A proline in a loop marks one edge of this binding site, which otherwise runs across several strands and loops rich in acidic side chains. The target is a DUF2283 domain-containing protein from Aerosakkonema, and the binder is an antibody Fv. All structures and effects on binding described here come from computation rather than experiment.

Target sequence: MNIHYDPEVDALYIELLPLAPGTAENRELTEDIIADYSADGKLAGLEILDASQVLGEQLQEIIVEDASVGVIHRLALL

Starting antibody: VH: EVQLVESGGGLVQPGGSLRLSCAASGFTFSDYAMHWVRQAPGKGLEWVASIYPESGATYYADSVKGRFTISADTSKNTAYLQMNSLRAEDTAVYYCARALSAVIKTGMGYWGQGTLVTVSS VL: DIQMTQSPSSLSASVGDRVTITCRASQSIIPYLAWYQQKPGKAPKLLIYSARSLQSGVPSRFSGSRSGTDFTLTISSLQPEDFATYYCQQQQSTRVTFGQGTKVEIK

A model of the two together, with the target as the first chain:
């Protein structure tokens, strides 16, 4: 799972599955959040526009909890 | 700073061929879609072709499909447009442009100066 | 292909006027619309991306809005340097379409 932040356009992309560029079926979930679906109907990614306003301080880091071993990982984005 | 410089335009007869180059600098070339957009004299903008250098995916306008080939050489940071079977209606200024974002679909954020292609007997 | 119908084809306005240019998409393109300014002899310049987002370095008098498949570029107070032709552009999928352009002339 890849997470990309583009500071030039203030957008966050969460890649769940790889897609060929431009082939996503895009569905607007909210004004600022777009779901990208593959041709076979699987959710492949999420686009978050205006990410600093939409996410606020949540954009600063990603918290990953691995309950199987009780470990918490913190990944800085900003 | 992002720079795009087109070259290879000129005068060519109908049925002829020409290869345009777009030399890029100031960014990681393979990360961004590259586009060719043309503008006939006194007319509007017309998209011609796109390439995504990382995947190698290419897309074409119907008016040029089968006649034009877009390609990229990531070792030279250069995109190309091979134009075959040229017609008078292909006469235009040809711009290369880079996508604004590598991450989401946006506009074409950076443009070259254009190179003129004239197809005339 | 998705058609982009841009209106008006031309307009004349005075410095200080509010100017509105519209594009209608033939089908949903959600926010994948951009606006460009082009001056004679120059390459197009990106003004607005994702329907409403202002490109860096573009004056705040430019704004974009969306209502369904109708998209609007607004210049809140026209300046002499805003004489140009304006284009909308969609990229909902792999193929790109431009509107036919709107020429803005300063009185």
């Amino acid at each position: 799972m890849n997470i990309h932040y583009d500071p030039e356009v203030d957008a966050l992309y969460i890649e769940l599955l790889p897609l060929a560029p431009g082939t996503a079926e895009n569905r607007e979930l909210t004004e600022d959040i777009i779901a990208d679906y593959s041709a076979d109907g699987k959710l492949a990614g999420l686009e978050i526009l205006d990410a600093s306003q939409v996410l606020g301080e949540q954009l600063q880091e990603i918290i990953v909890e691995d309950a199987s071993v009780g470990v918490i990982h913190r990944l800085a984005l900003l | 700073e992002v720079q795009l410089v087109e070259s290879g335009g000129g005068l060519v007869q109908p049925g002829g061929s020409l290869r345009l180059s777009c030399a890029a600098s100031g960014f990681t070339f393979s990360d961004y879609a590259m586009h060719w957009v043309r503008q006939a004299p006194g007319k509007g903008l017309e998209w011609v072709a796109s390439i995504y250098p990382e995947s190698g995916a290419t897309y074409y306008a119907d008016s040029v499909k089968g006649r034009f080939t877009i390609s990229a050489d990531t070792s030279k940071n250069t995109a190309y447009l091979q134009m075959n079977s040229l017609r008078a209606e292909d006469t235009a200024v040809y711009y290369c442009a880079r996508a604004l974002s590598a991450v989401i679909k946006t506009g074409m954020g950076y443009w070259g100066q254009g190179t003129l292609v004239t197809v005339s007997s | 292909d998705i058609q982009m119908t841009q209106s008006p084809s031309s307009l004349s306005a005075s410095v200080g006027d509010r100017v509105t240019i519209t594009c209608r998409a033939s089908q949903s393109i959600i926010p994948y619309l951009a606006w460009y300014q082009q001056k004679p002899g120059k390459a197009p310049k990106l003004l607005i991306y994702s329907a409403r987002s202002l490109q860096s370095g573009v004056p705040s008098r430019f704004s974009g809005s969306r209502s369904g498949t109708d998209f609007t570029l607004t210049i809140s107070s026209l300046q002499p340097e805003d004489f140009a032709t304006y284009y909308c552009q969609q990229q909902q999928s792999t193929r790109v379409t431009f509107g036919q352009g709107t020429k803005v002339e300063i009185k």

Antibody residues carry H: for the heavy chain or L: for the light chain and are numbered sequentially along each. Target residues have no prefix. In the starting model, CDR-H2 meets the proline, Pro21, while CDR-H3 lies over Asp6, Val9 and Tyr13, and CDR-L1 covers Asn26 and Ile34.

Is L:Tyr32Gln harmful or helpful to predicted binding? Helpful, apparently. The CDR-L1 tyrosine hydrogen-bonds to Asn26 and Glu47 and lies against Asn26 and Ile34. Glutamine keeps the Glu47 bond and rests against Leu49 instead, while CDR-H2 gains contacts with Pro21 and Gly22. A slimmer, flexible polar side chain may suit this partly polar patch better than a ring. This variant becomes the best design so far.

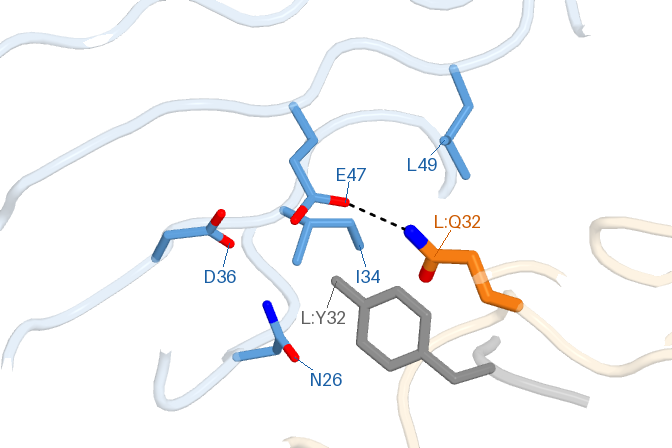
L:Tyr32Gln, with the old side chain gray, the new one orange, and target residues including Asn26, Glu47 and Leu49 blue. Dashes in these pictures mark polar contacts in a single prediction; the text goes by what most predictions agree on, which may be fewer bonds.

What would you expect H:Val103Ile to do to binding strength, if anything? Probably nothing, according to the prediction. This CDR-H3 valine touches His4 and Asp6, and isoleucine also reaches Ala11, Leu12 and Tyr13. The wider contact brings no evident benefit, so valine stays.

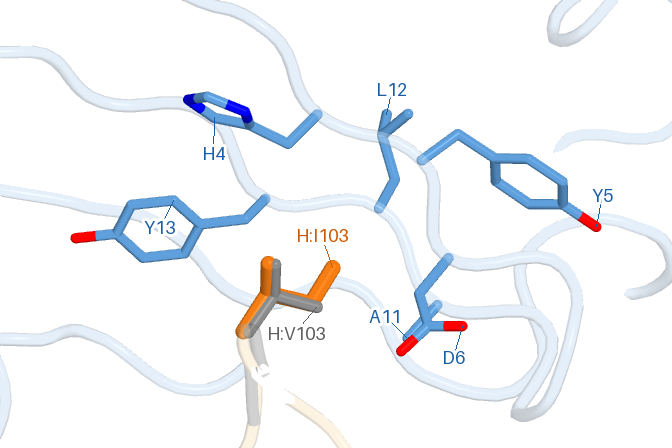
H:Val103Ile beside target residues His4, Asp6, Ala11, Leu12 and Tyr13.

In which direction do H:Ser55Ala and L:Arg52Lys together push predicted binding? Downward. Without its hydroxyl, the CDR-H2 residue loses its hydrogen bond to the Pro21 backbone, and its neighbours loosen their hold on that loop. In CDR-L2, arginine forms salt bridges with Glu31, Asp32 and Asp50, whereas lysine, with its more compact charged group, pairs only with Glu31. Either loss could be responsible, and neither mutation is kept.

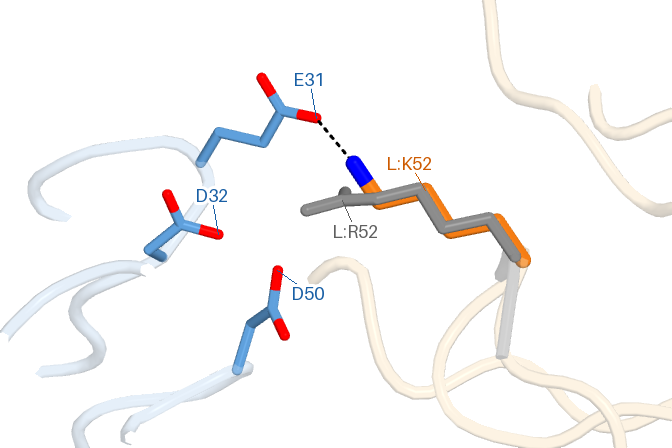
L:Arg52Lys with the target's Glu31, Asp32 and Asp50.

Is L:Pro31Val harmful or helpful? Very harmful, by the prediction. The CDR-L1 proline sits against Glu28 and Ile34, but valine only grazes Glu31, Ile34 and Leu49, and contacts around Pro21 rearrange too. In this setting, valine may seat the loop less well. Proline remains in the best design so far.

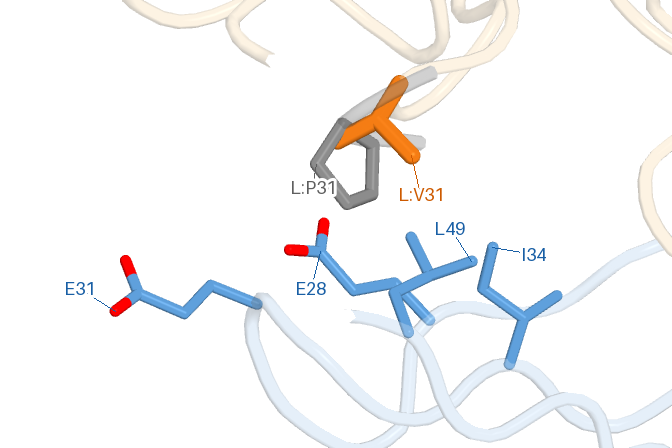
L:Pro31Val among target residues Glu28, Glu31, Ile34 and Leu49.

What do you suppose H:Tyr52Leu does to modelled binding? It weakens it greatly. The CDR-H2 tyrosine spans Pro21 and Gly22, while leucine reaches only Pro21, and H:Glu54 and H:Ser55 lose contacts with the same loop. Aromatic rings often stack well against proline and exposed backbone, which may be what leucine cannot reproduce. The mutation is dropped.

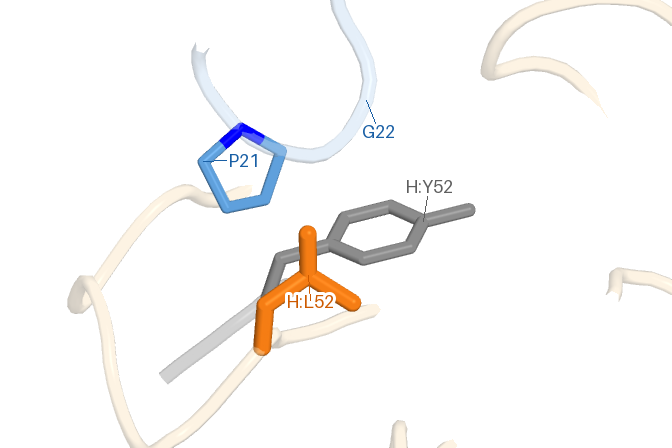
H:Tyr52Leu next to Pro21 and Gly22 of the target.

Which way does H:Tyr110Phe push predicted binding? Nowhere; it stays about level. Removing the hydroxyl from this CDR-H3 residue removes its hydrogen bond to Glu8, leaving the ring just brushing that side chain. The bond seems to contribute little, perhaps because water can replace it. With nothing gained, tyrosine is retained.

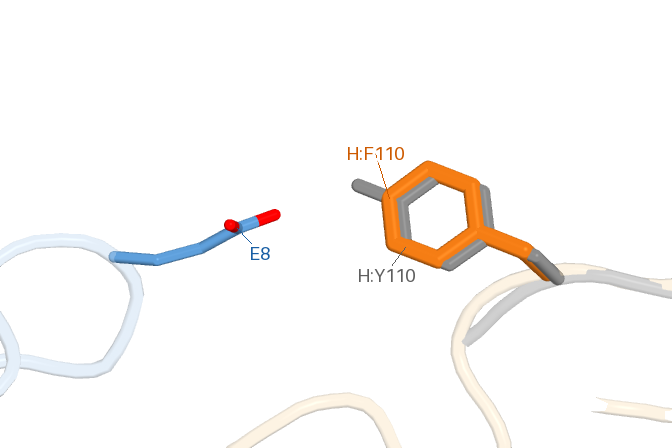
H:Tyr110Phe and the target's Glu8.

Is the pairing of H:Arg98Ser with H:Leu100Phe harmful or helpful? Harmful, the computation suggests. In CDR-H3, arginine makes only glancing contact with Glu8, and serine makes no lasting contact. Leucine lies against Glu8 and Val9, while phenylalanine keeps only Val9, and the bond from H:Tyr110 to Glu8 disappears. The cost could come from losing a positive charge near an acidic surface or from the bulkier ring. Both mutations are discarded.

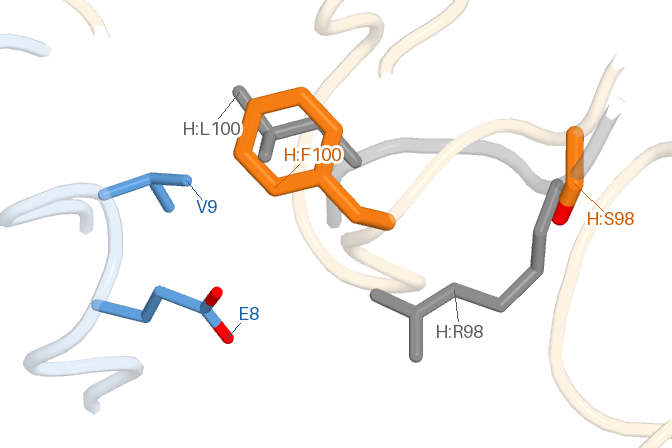
H:Arg98Ser and H:Leu100Phe with target residues Glu8 and Val9.

What effect, if any, would you expect from H:Tyr52Pro? Much weaker binding is predicted. Like leucine, proline touches Pro21 but misses Gly22. H:Pro53 now meets Pro21, yet H:Glu54 and H:Ser55 lose contacts. The similar result with leucine supports the idea that this position needs a broad ring, and tyrosine stays.

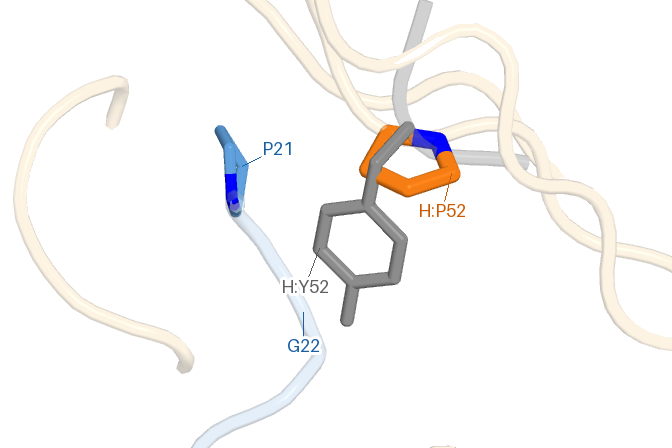
H:Tyr52Pro beside the target's Pro21 and Gly22.

In which direction do H:Ser101His and L:Pro31Val together move computed binding? Upward. In CDR-H3, serine hydrogen-bonds to Asp6 and touches Val9, whereas histidine lies against both without that bond. The light-chain valine trades proline's contacts with Glu28 and Ile34 for Glu31. Elsewhere, L:Gln32 gains a hydrogen bond to Asn26, and H:Ser55 lets go of Ala20 and Pro21.

Since L:Pro31Val alone does badly in the same background, histidine evidently makes the difference, perhaps by shifting how the antibody sits. Whether it would help without the valine is untested. Both mutations join the best design so far.

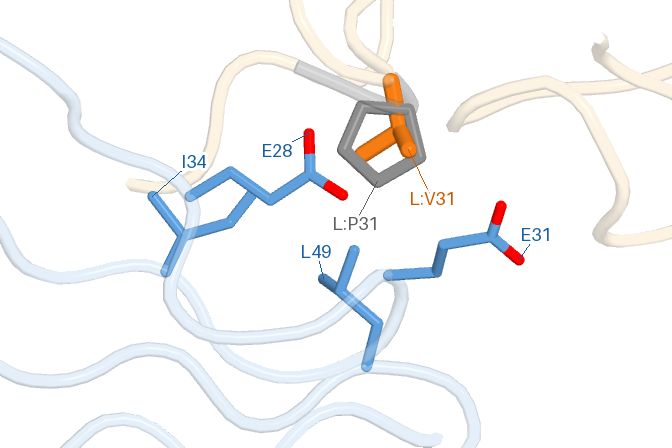
L:Pro31Val in the paired variant, with target residues Glu28, Glu31, Ile34 and Leu49.

Is H:Val103Ile harmful or helpful in this new background? Neither, as far as the prediction goes. Valine now rests against Tyr13, and isoleucine does the same. The extra carbon again seems tolerated but unrewarded, and valine is kept.

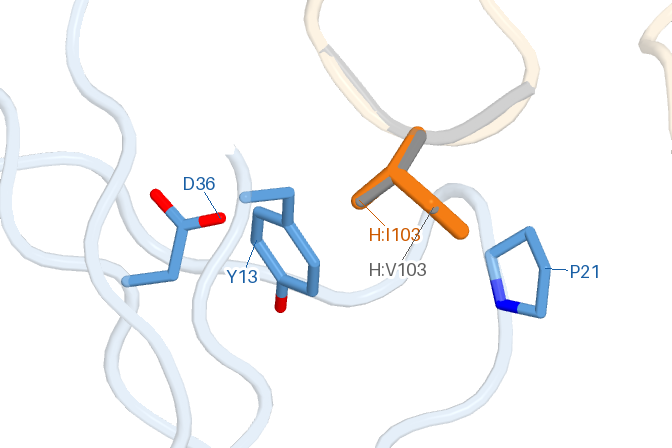
H:Val103Ile with Tyr13, Pro21 and Asp36 of the target.

What would you expect L:Val31Leu to do to binding strength? Probably weaken it, the model indicates. Both side chains lean on Glu31, although H:Lys105 no longer nestles against Asn26. Leucine may be too large here, but the contacts offer little explanation. Valine stays.

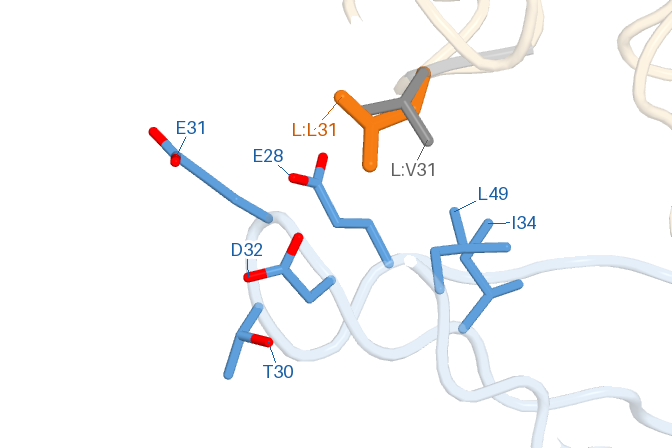
L:Val31Leu near target residues Glu28, Glu31, Asp32 and Ile34.

Which way does H:Val103Leu push predicted binding? Downward. Leucine keeps the Tyr13 contact and H:Ile104 also comes to touch Tyr13, so the contacts do not explain the decline. Valine and isoleucine both branch right beside the backbone, and that shape may suit this part of CDR-H3. Leucine is not adopted.

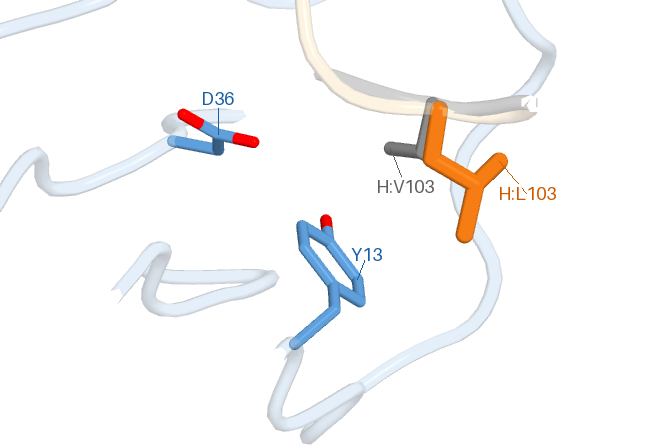
H:Val103Leu alongside the target's Tyr13 and Asp36.

Are H:Tyr59Ile and L:Gln92Thr together harmful or helpful to modelled binding? Neither, apparently. The CDR-H2 tyrosine only skims Gly22 and Thr23 at this stage, and isoleucine has no persistent contact. In CDR-L3, threonine brushes Asn26, where glutamine holds nothing. L:Arg52 gains a salt bridge to Asp50, while H:Lys105 loses its packing against Asn26. These changes may be minor or may cancel, and the pair is set aside.

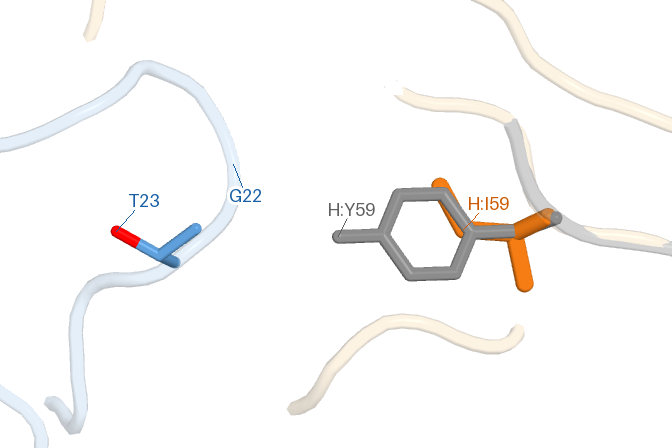
H:Tyr59Ile with target residues Gly22 and Thr23.

What, if anything, should L:Gln92His do to predicted binding? Probably nothing. Glutamine has no stable partner on the target, and histidine comes only fleetingly against Asn26, apparently too lightly to matter. The best design so far is unchanged.

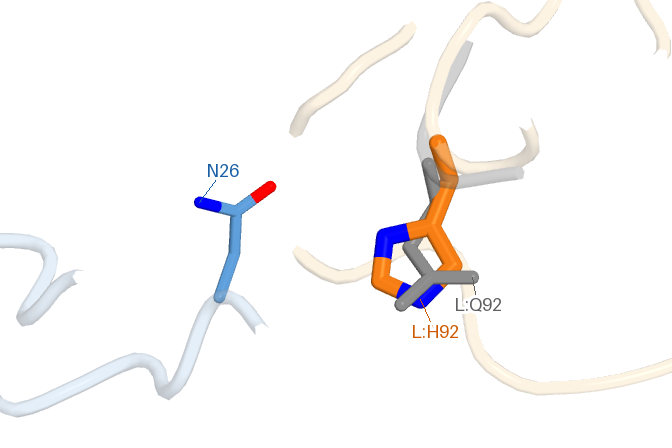
L:Gln92His and Asn26 of the target.

In which direction does H:Ala57Tyr push computed binding? Upward. The small CDR-H2 alanine makes no sustained contact, but tyrosine reaches Thr23. H:Ser55 and H:Tyr59 also regain hydrogen bonds to the backbone of Pro21 and Gly22, respectively, though H:Tyr110 loses its packing against Glu8. The ring plausibly covers more of the target loop and steadies its neighbours. This variant becomes the best design so far.

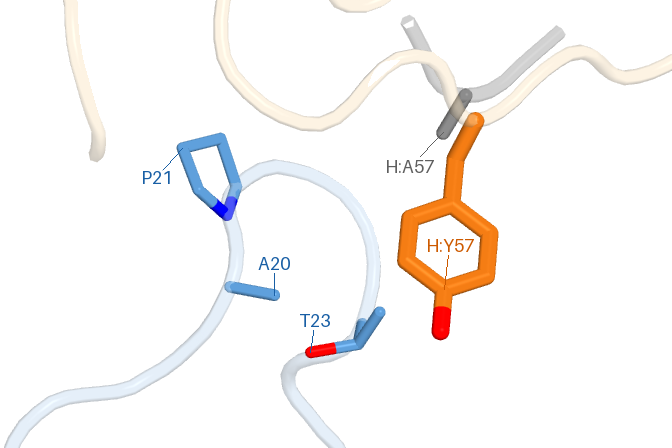
H:Ala57Tyr beside target residues Ala20, Pro21 and Thr23.

Is L:Gln32Ile harmful or helpful? Harmful, according to the prediction. Glutamine both touches Asn26 and hydrogen-bonds to it. Isoleucine preserves the contact but cannot form the bond, which suggests that filling the space is insufficient beside this polar residue. Glutamine is retained.

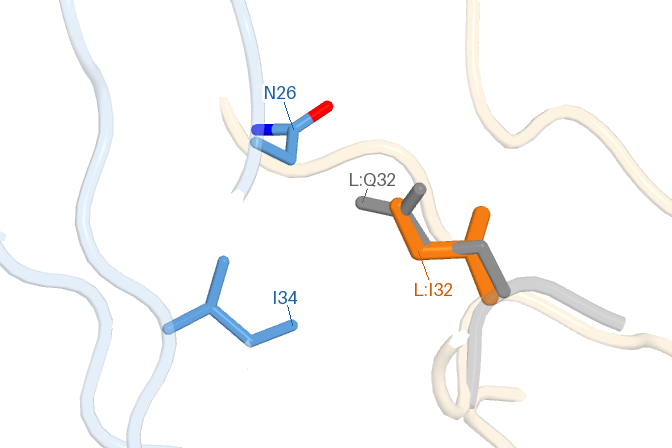
L:Gln32Ile with the target's Asn26 and Ile34.

What would you expect L:Ile30Leu and L:Tyr49Glu together to do to binding? They are predicted to weaken it severely. Beforehand, the CDR-L1 isoleucine lies across Asn26, Glu28 and Ile34, and the framework tyrosine rests on Val9 and hydrogen-bonds to its backbone. The variant cannot be placed reliably on the target, so its new contacts are unknown. Glutamate may be repelled by the acidic site, or leucine may fit poorly, and the pairing cannot separate these. Neither is kept.

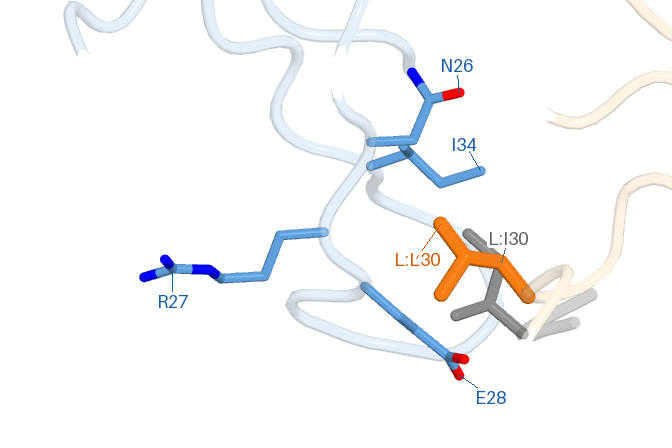
L:Ile30Leu with target residues Asn26, Arg27, Glu28 and Ile34.

The best design overall carries L:Tyr32Gln, H:Ser101His, L:Pro31Val and H:Ala57Tyr. It is predicted to bind far better than the starting antibody, with moderate confidence in the modelled interface.

Final antibody: VH: EVQLVESGGGLVQPGGSLRLSCAASGFTFSDYAMHWVRQAPGKGLEWVASIYPESGYTYYADSVKGRFTISADTSKNTAYLQMNSLRAEDTAVYYCARALHAVIKTGMGYWGQGTLVTVSS VL: DIQMTQSPSSLSASVGDRVTITCRASQSIIVQLAWYQQKPGKAPKLLIYSARSLQSGVPSRFSGSRSGTDFTLTISSLQPEDFATYYCQQQQSTRVTFGQGTKVEIK

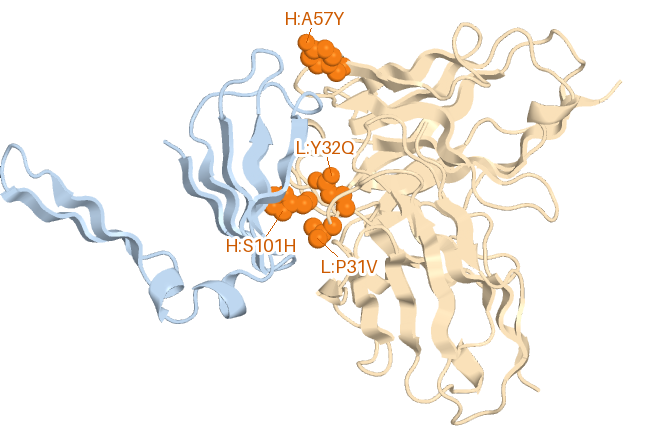
The whole final complex, with the target pale blue, the antibody pale orange, and side chains that differ from the start as orange spheres.

Along the target loop from Ala20 to Thr23, the predictions favor aromatic cover from H:Tyr52 and H:Tyr57, accompanied by hydrogen bonds from H:Ser55 and H:Tyr59 to the target backbone. At Asn26, they favor a slim hydrogen-bonding side chain, L:Gln32, with H:Lys105 and L:Ile30 also in contact. Over Asp6 and Val9, they favor H:His101, tested only together with L:Val31, and against Tyr13, valine or isoleucine at H:103. In the final model, H:Leu100 and L:Tyr49 also cover Val9, and H:Ile104 meets Glu47 and Leu49. Arginines complement the acidic edge, with L:Arg52 at Glu31 and Asp32 and L:Arg66 at Glu28.

The predictions argue against trading the H:Tyr52 ring for leucine or proline, putting isoleucine at L:32, placing leucine at L:31 or H:103, and introducing L:Val31 without H:His101. The paired mutations that remove an arginine or add a glutamate also fare poorly, though no single change can be blamed. The substitutions tried at L:92 and H:110 make little predicted difference, so an added or lost contact is not by itself a guide to a better binder.